Mutating a minibinder against a single-stranded DNA-binding protein

The target is single-stranded DNA-binding protein from Betaproteobacteria.

Target sequence: MPSLNRVQLLGHLGRDPELRYTADGAAVATISIATSRSWKDKDGERHEDTEWTRAVLFGRLAEVAGDYLRKGKQCFIEGHLRTRKWQDKETGQDRYTTEVVAENLILLGSRADSGDHEAAAPQAPAGGVAELDDDIPF

Starting binder, the first baseline: GSVSAFYSEDAKLAKMISQKGNTTNYLLVRALPDKKFQIILISKYKGKLTLKENIVVPFSELEKELKKVNKKYGLGLEKEIKKYLKIAKKEYEQ

In silico complex, binder last:
């Protein structure tokens, strides 16, 4: 049975990445990406909604995120949704976290974006950064 | 090649996709404050993403710059750009 699970996010980080390493030495980074939309209601009043999405990056993508992403940096992420189950140590309750597992990452600029030329040509680790799937050459 | 597009109704976001051979191009447009627009071109080839353009222009230059990028990279997105511009003009021409 065919299926599709693909997410694309264009937004910016709300805080610095959390970079960690597993016991086997594999890098894992967690980022929080803000995306916003605005609209006018029937009365002409403007509304804005900001959605915060948790994304997780593994291996080389995680290291790139840790090295180059910071609060306020703009990025583009492509990946898929994953819901993982975990148990709250304090309550014993099952908890579920839905996150985007990143397959691709593009660095797009400085959080300041006040005319600063942080938009110098993308560096070698930007764009086409290896996702952990075997389909991407690096 | 194939093309597809998504436009937000307020013209704050457009994603126009052009696939030719083994290359997929994502032409993204994002509205910014003060009637400025960010134009981003990302190319995907054999799973690798490359940033090709990241340009900010005022609304008055938006049509010219989108057409320029479309032609420069042979994206074939003329209809998609025209459709986006129609929405953007409704929202941003005062």
């Amino acid at each position: 049975m065919p299926s599709l699970n693909r997410v694309q996010l264009l937004g910016h980080l709300g805080r610095d990445p959390e970079l960690r390493y597993t016991a086997d030495g594999a890098a894992v980074a967690t980022i929080s990406i803000a995306t916003s939309r605005s609209w006018k209601d029937k009365d002409g009043e403007r509304h804005e909604d900001t959605e915060w999405t948790r994304a997780v990056l593994f291996g080389r993508l995680a290291e790139v995120a840790g090295d180059y992403l910071r609060k306020g940096k703009q990025c583009f992420i492509e990946g898929h949704l994953r819901t993982r189950k975990w148990q709250d140590k304090e309550t014993g309750q099952d908890r579920y976290t839905t996150e985007v597992v990143a397959e691709n990452l593009i660095l797009l600029g400085s959080r300041a974006d006040s005319g600063d030329h942080e938009a110098a040509a993308p560096q070698a680790p930007a764009g086409g950064v290896a996702e952990l799937d075997d389909d991407i050459p690096f | 090649g194939s093309v597809s597009a998504f436009y937000s109704e307020d013209a704050k976001l457009a994603k126009m996709i052009s696939q030719k051979g083994n290359t997929t191009n994502y032409l993204l447009v994002r509205a910014l404050p003060d009637k400025k627009f960010q134009i981003i071109l990302i190319s995907k080839y054999k799973g690798k993403l490359t940033l090709k353009e990241n340009i900010v222009v005022p609304f008055s230059e938006l049509e010219k710059e989108l057409k320029k990028v479309n032609k420069k990279y042979g994206l074939g997105l003329e209809k998609e750009i025209k459709k986006y511009l129609k929405i953007a003009k409704k929202e941003y021409e005062q």

All structures here, and all verdicts on whether binding rises, falls or holds, are computed rather than measured.

1. The mutation I40K puts a lysine in place of binder Ile40, which lies on strand 4 and rests against the target's Leu10 and Leu108. Would swapping the baseline for this variant improve predicted binding? No, it is a setback, and the baseline stays. The variant has no reliable bound position. A likely reason is that a charged side chain is costly to bury against leucines.

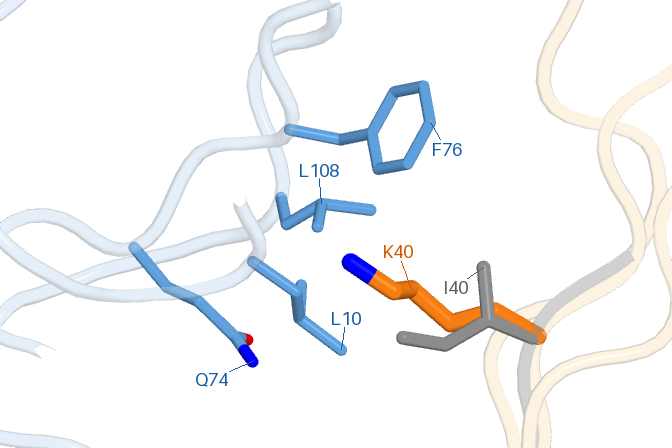
I40K laid onto the earlier design's pose, with the old side chain gray, the new one orange, and target Leu10, Gln74, Phe76 and Leu108 blue. Throughout, dashed lines are the polar contacts of just the one model drawn; the description keeps to bonds found in a majority of the models.

2. Binder Ile17, on strand 2, has no steady contact with the target. Does I17T make the binder bind better? Yes, predicted binding goes up, and this variant becomes the baseline. Thr17 makes no steady contact either, but the binder shifts and its Tyr26 comes to lie against target Gln8. The benefit may be indirect, arising from the way the binder sits.

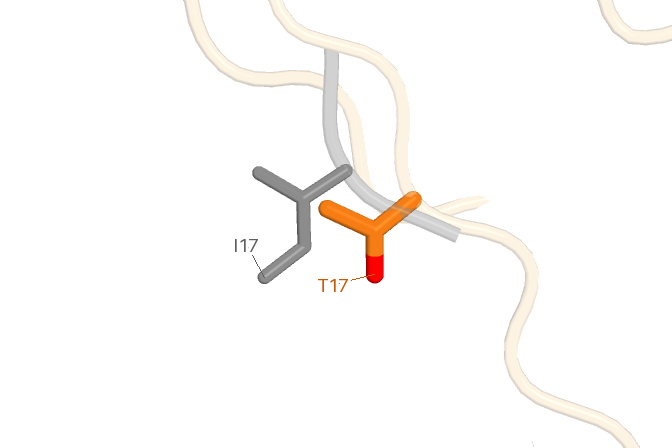
I17T, with no target residue close enough to be drawn.

3. E9W changes binder Glu9, a loop residue that grazes target Arg37, and L51S changes Leu51 on strand 5, which nestles against target Ile106 and Leu108. Would this variant bind better or worse than the baseline? It is predicted to bind far worse and is dropped. No dependable pose emerges. Replacing a nonpolar contact with a small polar serine is a plausible cause, though the tryptophan may share the blame.

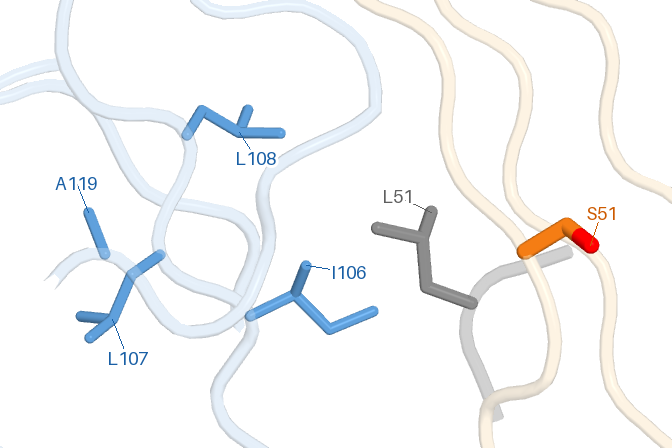
L51S, with target Ile106, Leu107, Leu108 and Ala119.

4. Binder Lys15, on strand 2, hydrogen-bonds to target Gln8. Would adopting K15F improve on the baseline? Yes, it is a predicted improvement, and K15F joins I17T in the baseline. Phe15 lies against Gln8, and as the pose shifts, binder Tyr26 leaves that residue to pack against target Phe76 and Glu78, hydrogen-bonding to the latter. An aromatic ring can cover a glutamine's flat amide, and the reseated tyrosine probably helps too.

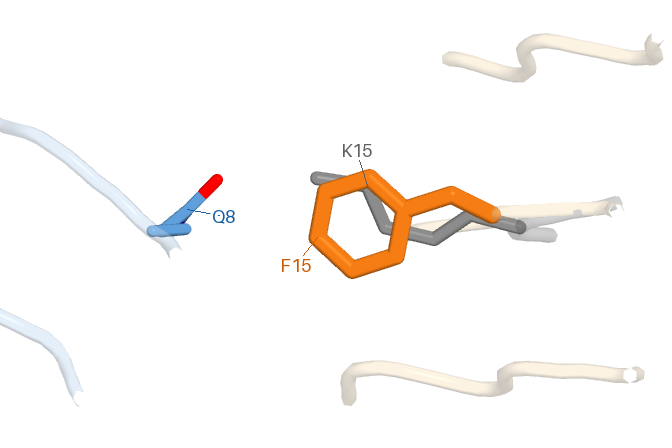
K15F, with target Gln8.

5. L51W and N54T both alter binder strand 5, where Leu51 touches target Ile106, Leu108 and Gln123, and Asn54 hydrogen-bonds to the backbone of Leu108. Does the pair make the binder bind better? No, predicted binding is far worse, and neither mutation is kept. The binder cannot be placed with confidence. Tryptophan may be too bulky here, or threonine too short to reach the target backbone, but this variant cannot separate those effects.

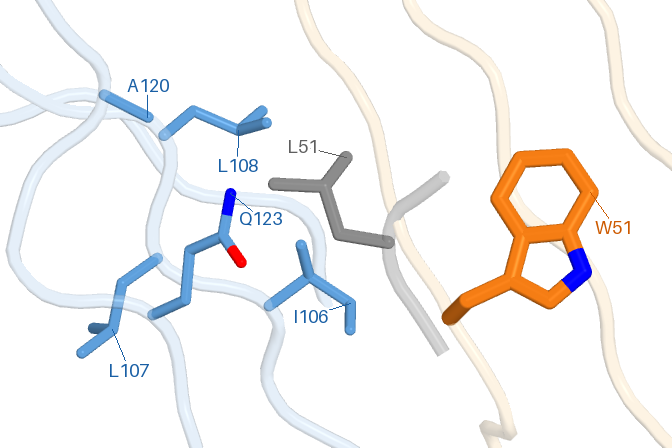
L51W laid onto the earlier design's pose, with target Ile106, Leu107, Leu108, Ala120 and Gln123.

6. Binder Leu49, on strand 5, contacts target Phe76, Asn104 and Ile106, and its backbone hydrogen-bonds to Asn104. Would the L49A variant bind better or worse than the baseline? Neither: the prediction is about the same, so leucine stays. In a shifted pose, Ala49 gives up Phe76 and Ile106 but keeps both the packing and the hydrogen bond with Asn104. This suggests that the backbone interaction matters more here than side-chain bulk.

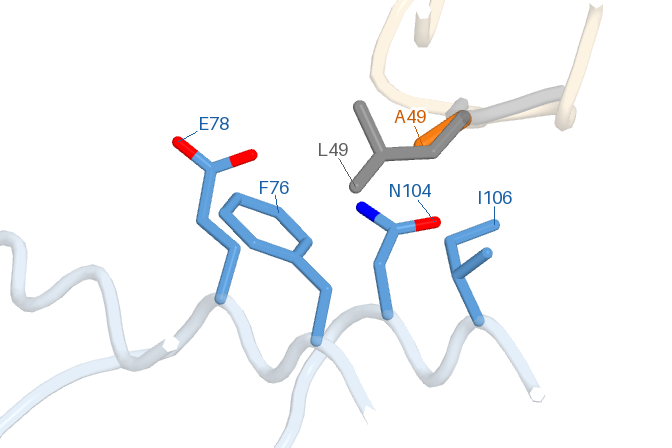
L49A, with target Phe76, Glu78, Asn104 and Ile106.

7. P33K replaces binder Pro33 on strand 3, which brushes target Asp113, and Q38Y replaces Gln38 on strand 4, which hydrogen-bonds to target Gln74. Would switching to this variant improve binding? No, it is a large predicted setback, and the baseline stands. Lys33 has no steady partner, while Tyr38 leans on Gln74 and hydrogen-bonds to the backbone of target Gly109. Binder Arg30 gains a hydrogen bond to Gln74, but binder Leu49 and Asn54 lose theirs to target Asn104 and Leu108. A loosened strand 5 may explain the drop, though neither mutation is tested alone.

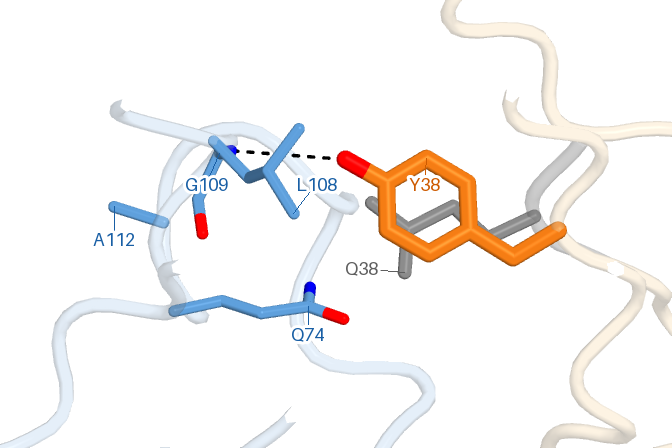
Q38Y, with target Gln74, Leu108, Gly109 and Ala112.

8. Binder Arg30, on strand 3, only skims target Leu10 and Gln74, and binder Leu41, on strand 4, has no steady target contact. Do R30M and L41I together make the binder bind better? Yes, computed binding goes up, and both enter the baseline. Met30 settles against Leu10 and Ile41 remains out of steady contact, while the pose shifts and binder Glu91 loses a salt bridge to target Arg46. Methionine plausibly suits a leucine neighbour better than charged arginine does, but L41I may also contribute from within the binder.

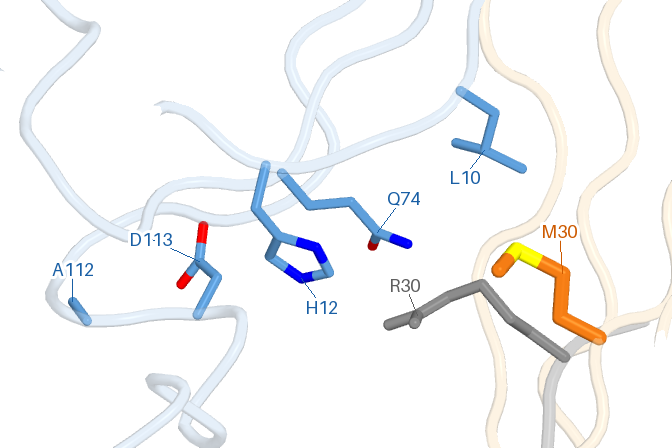
R30M, with target Leu10, His12, Gln74, Ala112 and Asp113.

9. K12N changes binder Lys12, a loop residue near the like charge of target Arg46, and V56T changes Val56 on strand 5, which has no steady partner on the target. Would this variant bind better or worse? Neither: it is computed to be about the same and is not kept. The pose shifts, Asn12 hydrogen-bonds to target Ser38, and Thr56 grazes target Ser114. Removing a possible repulsion and adding a hydrogen bond look favorable, so the contacts do not explain the tie.

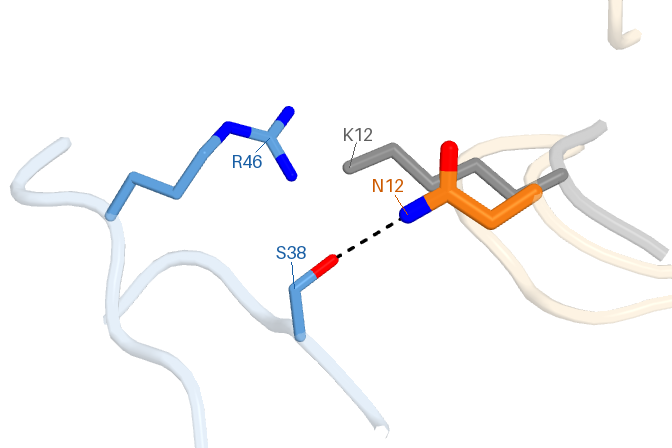
K12N, with target Ser38 and Arg46.

10. Binder Ser43, on strand 4, makes no lasting contact with the target. Would trading the baseline for the S43F variant improve binding? No, the prediction is a lateral change, and serine stays. Phe43 does not engage the target either. In a shifted pose, binder Leu28 gains packing against target Phe76 while binder Ile42 loses it against target Ile106, and these changes may offset each other.

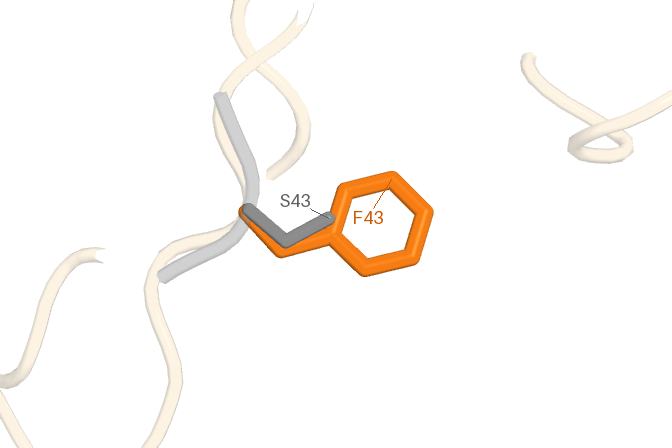
S43F, with no target residue near enough to be shown.

11. Binder Leu28, on strand 3, lightly touches target Leu10 and Phe76. Does L28I make the binder bind better? No, predicted binding stays about the same, and the baseline is unchanged. Ile28 fits more closely against both residues, but the binder shifts and its Ile40 comes off Leu10. Nonpolar contact seems to be redistributed with little net gain.

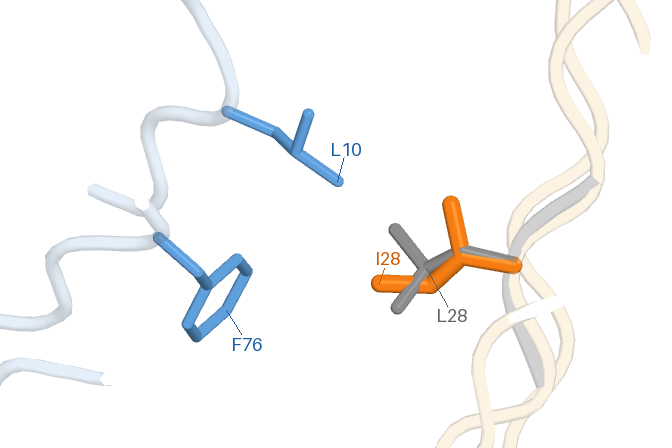
L28I, with the old binder laid onto the new pose and target Leu10 and Phe76 shown.

12. L49S puts serine in place of binder Leu49, which lies against target Phe76, Asn104 and Ile106 and bonds to Asn104 through its backbone. Would this variant bind better or worse than the baseline? It is predicted to bind worse and is set aside. Ser49 keeps the backbone bond and still touches Asn104 and Ile106, but as the pose shifts, binder Ile40 and Asn54 lose their packing against target Leu10 and Leu108, respectively. Since alanine is tolerated on an earlier baseline, the trouble is probably less the small size than a polar hydroxyl beside a nonpolar surface.

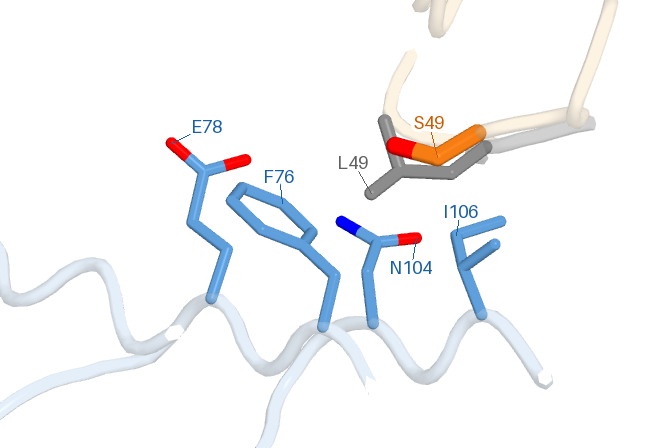
L49S, with target Phe76, Glu78, Asn104 and Ile106.

13. K12Q removes the positive charge of binder Lys12 from the vicinity of target Arg46. Would this variant be an upgrade on the baseline? No, it is a sideways move in predicted binding and is not carried forward. The pose shifts, and Gln12 just reaches target Ser38. The like charges apparently cost little, perhaps because water screens them around this loop.

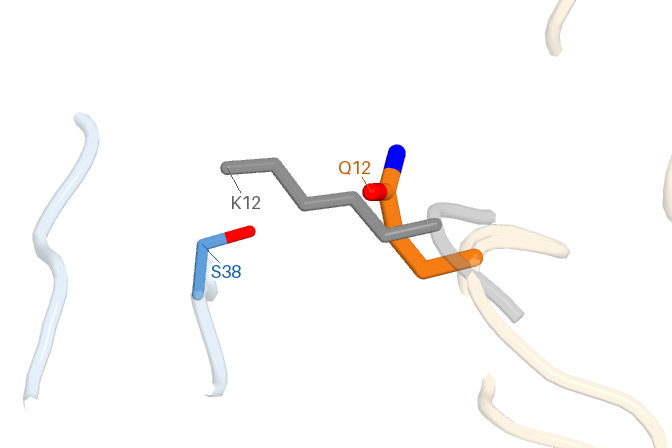
K12Q, with target Ser38.

14. Binder Asn54, on strand 5, rests against target Leu108 and hydrogen-bonds to its backbone. Does N54E strengthen binding? No, modelled binding stays about the same, so asparagine remains. Glu54 still touches Leu108 but bonds to the backbone of target Gly109 instead, and in the shifted pose binder Ile40 loses its packing against target Leu10. One bond to the target backbone seems able to stand in for another.

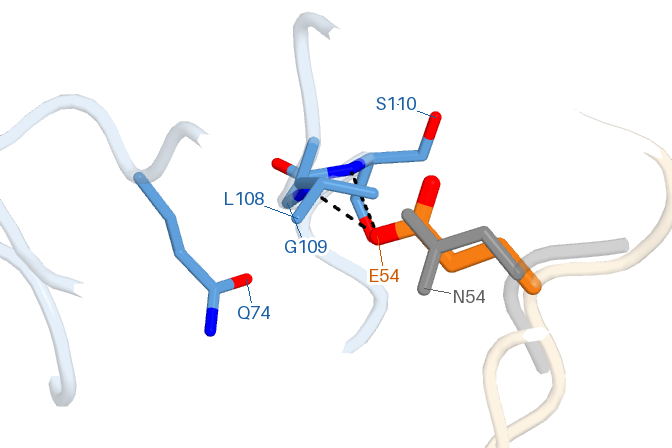
N54E, with target Gln74, Leu108, Gly109 and Ser110.

15. L49V shortens binder Leu49, which contacts target Phe76, Asn104 and Ile106 and makes a backbone hydrogen bond to Asn104. Would the variant bind better or worse? Far worse, by prediction, and leucine is retained. Val49 still touches Asn104 and Ile106, but the pose shifts and the backbone bonds to Asn104 from both position 49 and binder Gly47 disappear. Binder Asn54 also stops packing against target Leu108. Valine branches right next to the backbone, unlike leucine, alanine or serine, and that shape may prevent the close approach these bonds need.

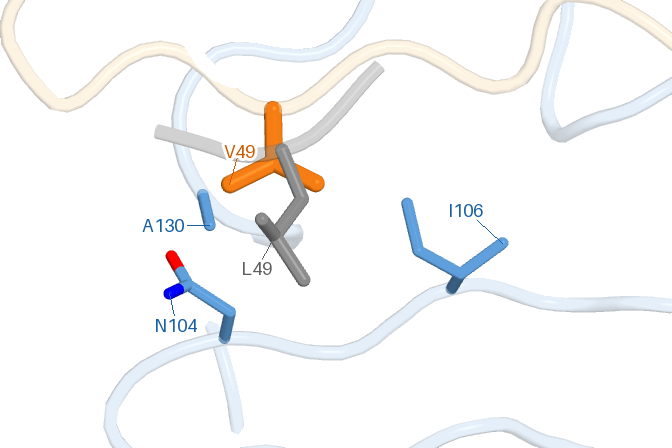
L49V, with the old binder laid onto the new pose and target Asn104, Ile106 and Ala130 shown.

16. Binder Leu51 sits against target Ile106 and Leu108, and L51I exchanges it for its isomer. Would swapping in this variant improve binding? No, it is a large predicted setback, and the baseline holds. The binder takes a different pose, with Ile51 against Ala130, Glu131 and Leu132 near the target's C-terminus. Size and greasiness hardly change, so the original site probably depends on leucine's particular shape.

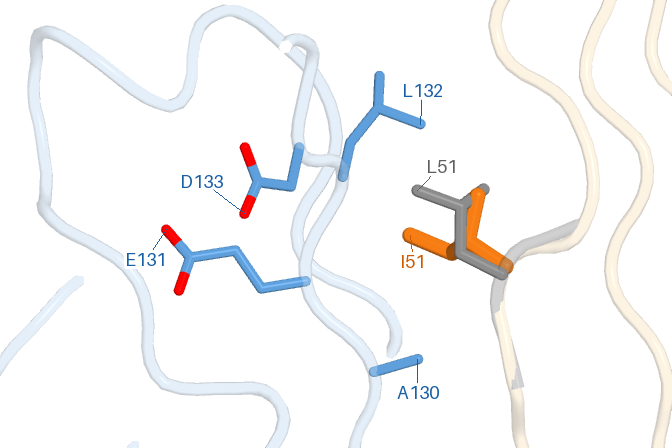
L51I, with the old binder laid onto the new pose and target Ala130, Glu131, Leu132 and Asp133 shown.

17. K12S replaces binder Lys12, near target Arg46, and Q38I replaces binder Gln38, the hydrogen-bond partner of target Gln74. Do they make the binder bind better? No, it is expected to bind far worse, and both are discarded. Ser12 has no steady contact and Ile38 only grazes Gln74, while the pose shifts and binder Asn54 loses its hydrogen bond and packing with target Leu108. Q38I is the likelier cause, since its side chain cannot hydrogen-bond and other changes at position 12 are tolerated, but it is not tested alone.

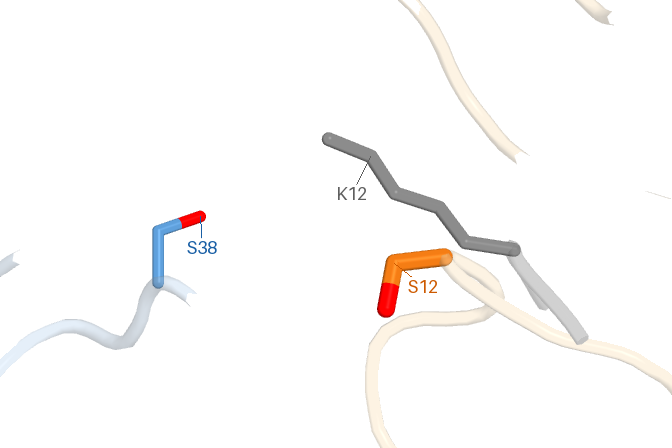
K12S, with target Ser38.

18. M30D changes binder Met30, which lies against target Leu10, and L49F changes binder Leu49, which touches target Phe76, Asn104 and Ile106 and bonds to Asn104 through its backbone. Would this variant bind better or worse than the baseline? The prediction is far worse, and it is not kept. There is no trustworthy pose from which to read contacts. A carboxylate beside Leu10 could be unfavorable, a rigid ring at position 49 could crowd its neighbours, or both could apply.

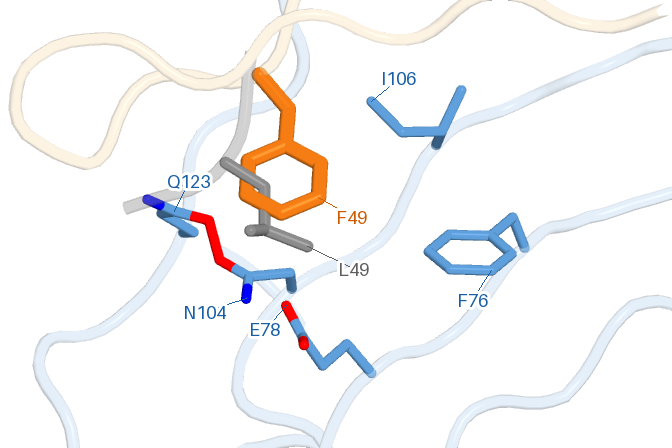
L49F, with target Phe76, Glu78, Asn104, Ile106 and Gln123.

19. K12N, now on its own, replaces the binder lysine near target Arg46. Would exchanging the baseline for this variant improve binding? No, the computed change is lateral, and lysine stays. Asn12 hydrogen-bonds to target Ser38, and binder Asp10 gains a salt bridge with Arg46. These polar contacts may do little more than replace interactions with water.

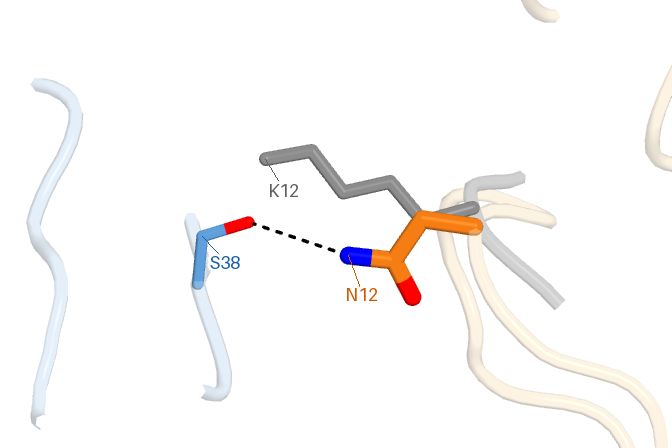
K12N, with target Ser38.

The best design overall is variant 8, which carries K15F, I17T, R30M and L41I. It is predicted to bind far better than the starting design, and its interface is modelled with confidence.

Final sequence: GSVSAFYSEDAKLAFMTSQKGNTTNYLLVMALPDKKFQIIIISKYKGKLTLKENIVVPFSELEKELKKVNKKYGLGLEKEIKKYLKIAKKEYEQ

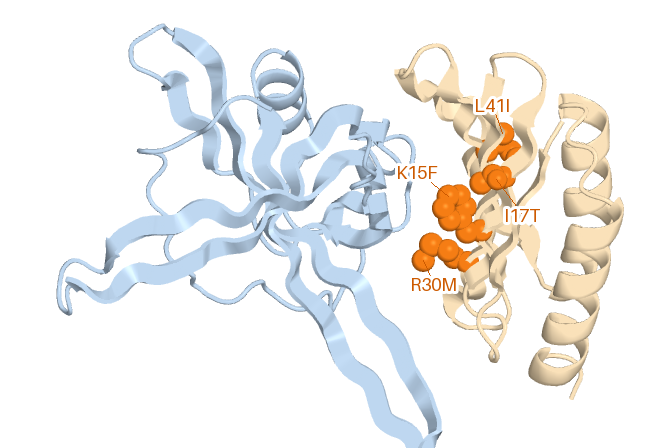
The whole final complex, with the target pale blue, the binder pale orange, and the side chains that differ from the start as orange spheres.

The predictions favor a binder that covers the target's nonpolar patch of Leu10, Phe76, Ile106 and Leu108 with well-fitted nonpolar side chains. Binder Ile40, Ile42, Leu49 and Leu51 do much of this work. Position 51 appears to need leucine specifically, while position 49 accepts leucine or alanine, both of which are nonpolar and preserve the backbone bond to target Asn104. The predictions also favor phenylalanine at binder position 15 against target Gln8, threonine at 17 despite its lack of steady contact, and Met30 against target Leu10, the last judged only together with Ile41.

Around the patch, the favored design keeps polar links from binder Tyr26 and Lys44 to target Glu78, from binder Gln38 to target Gln74, from the backbone of binder Gly47 to target Asn104, and from binder Asn54 to the target backbone, where glutamate serves about as well. The mutations tried singly at binder positions 12, 28 and 43 bring no predicted gain. The predictions argue against lysine at 40, serine or valine at 49, and isoleucine at 51. On the less certain evidence of paired mutations, they also discourage serine or tryptophan at 51, tyrosine or isoleucine at 38, aspartate at 30 and phenylalanine at 49.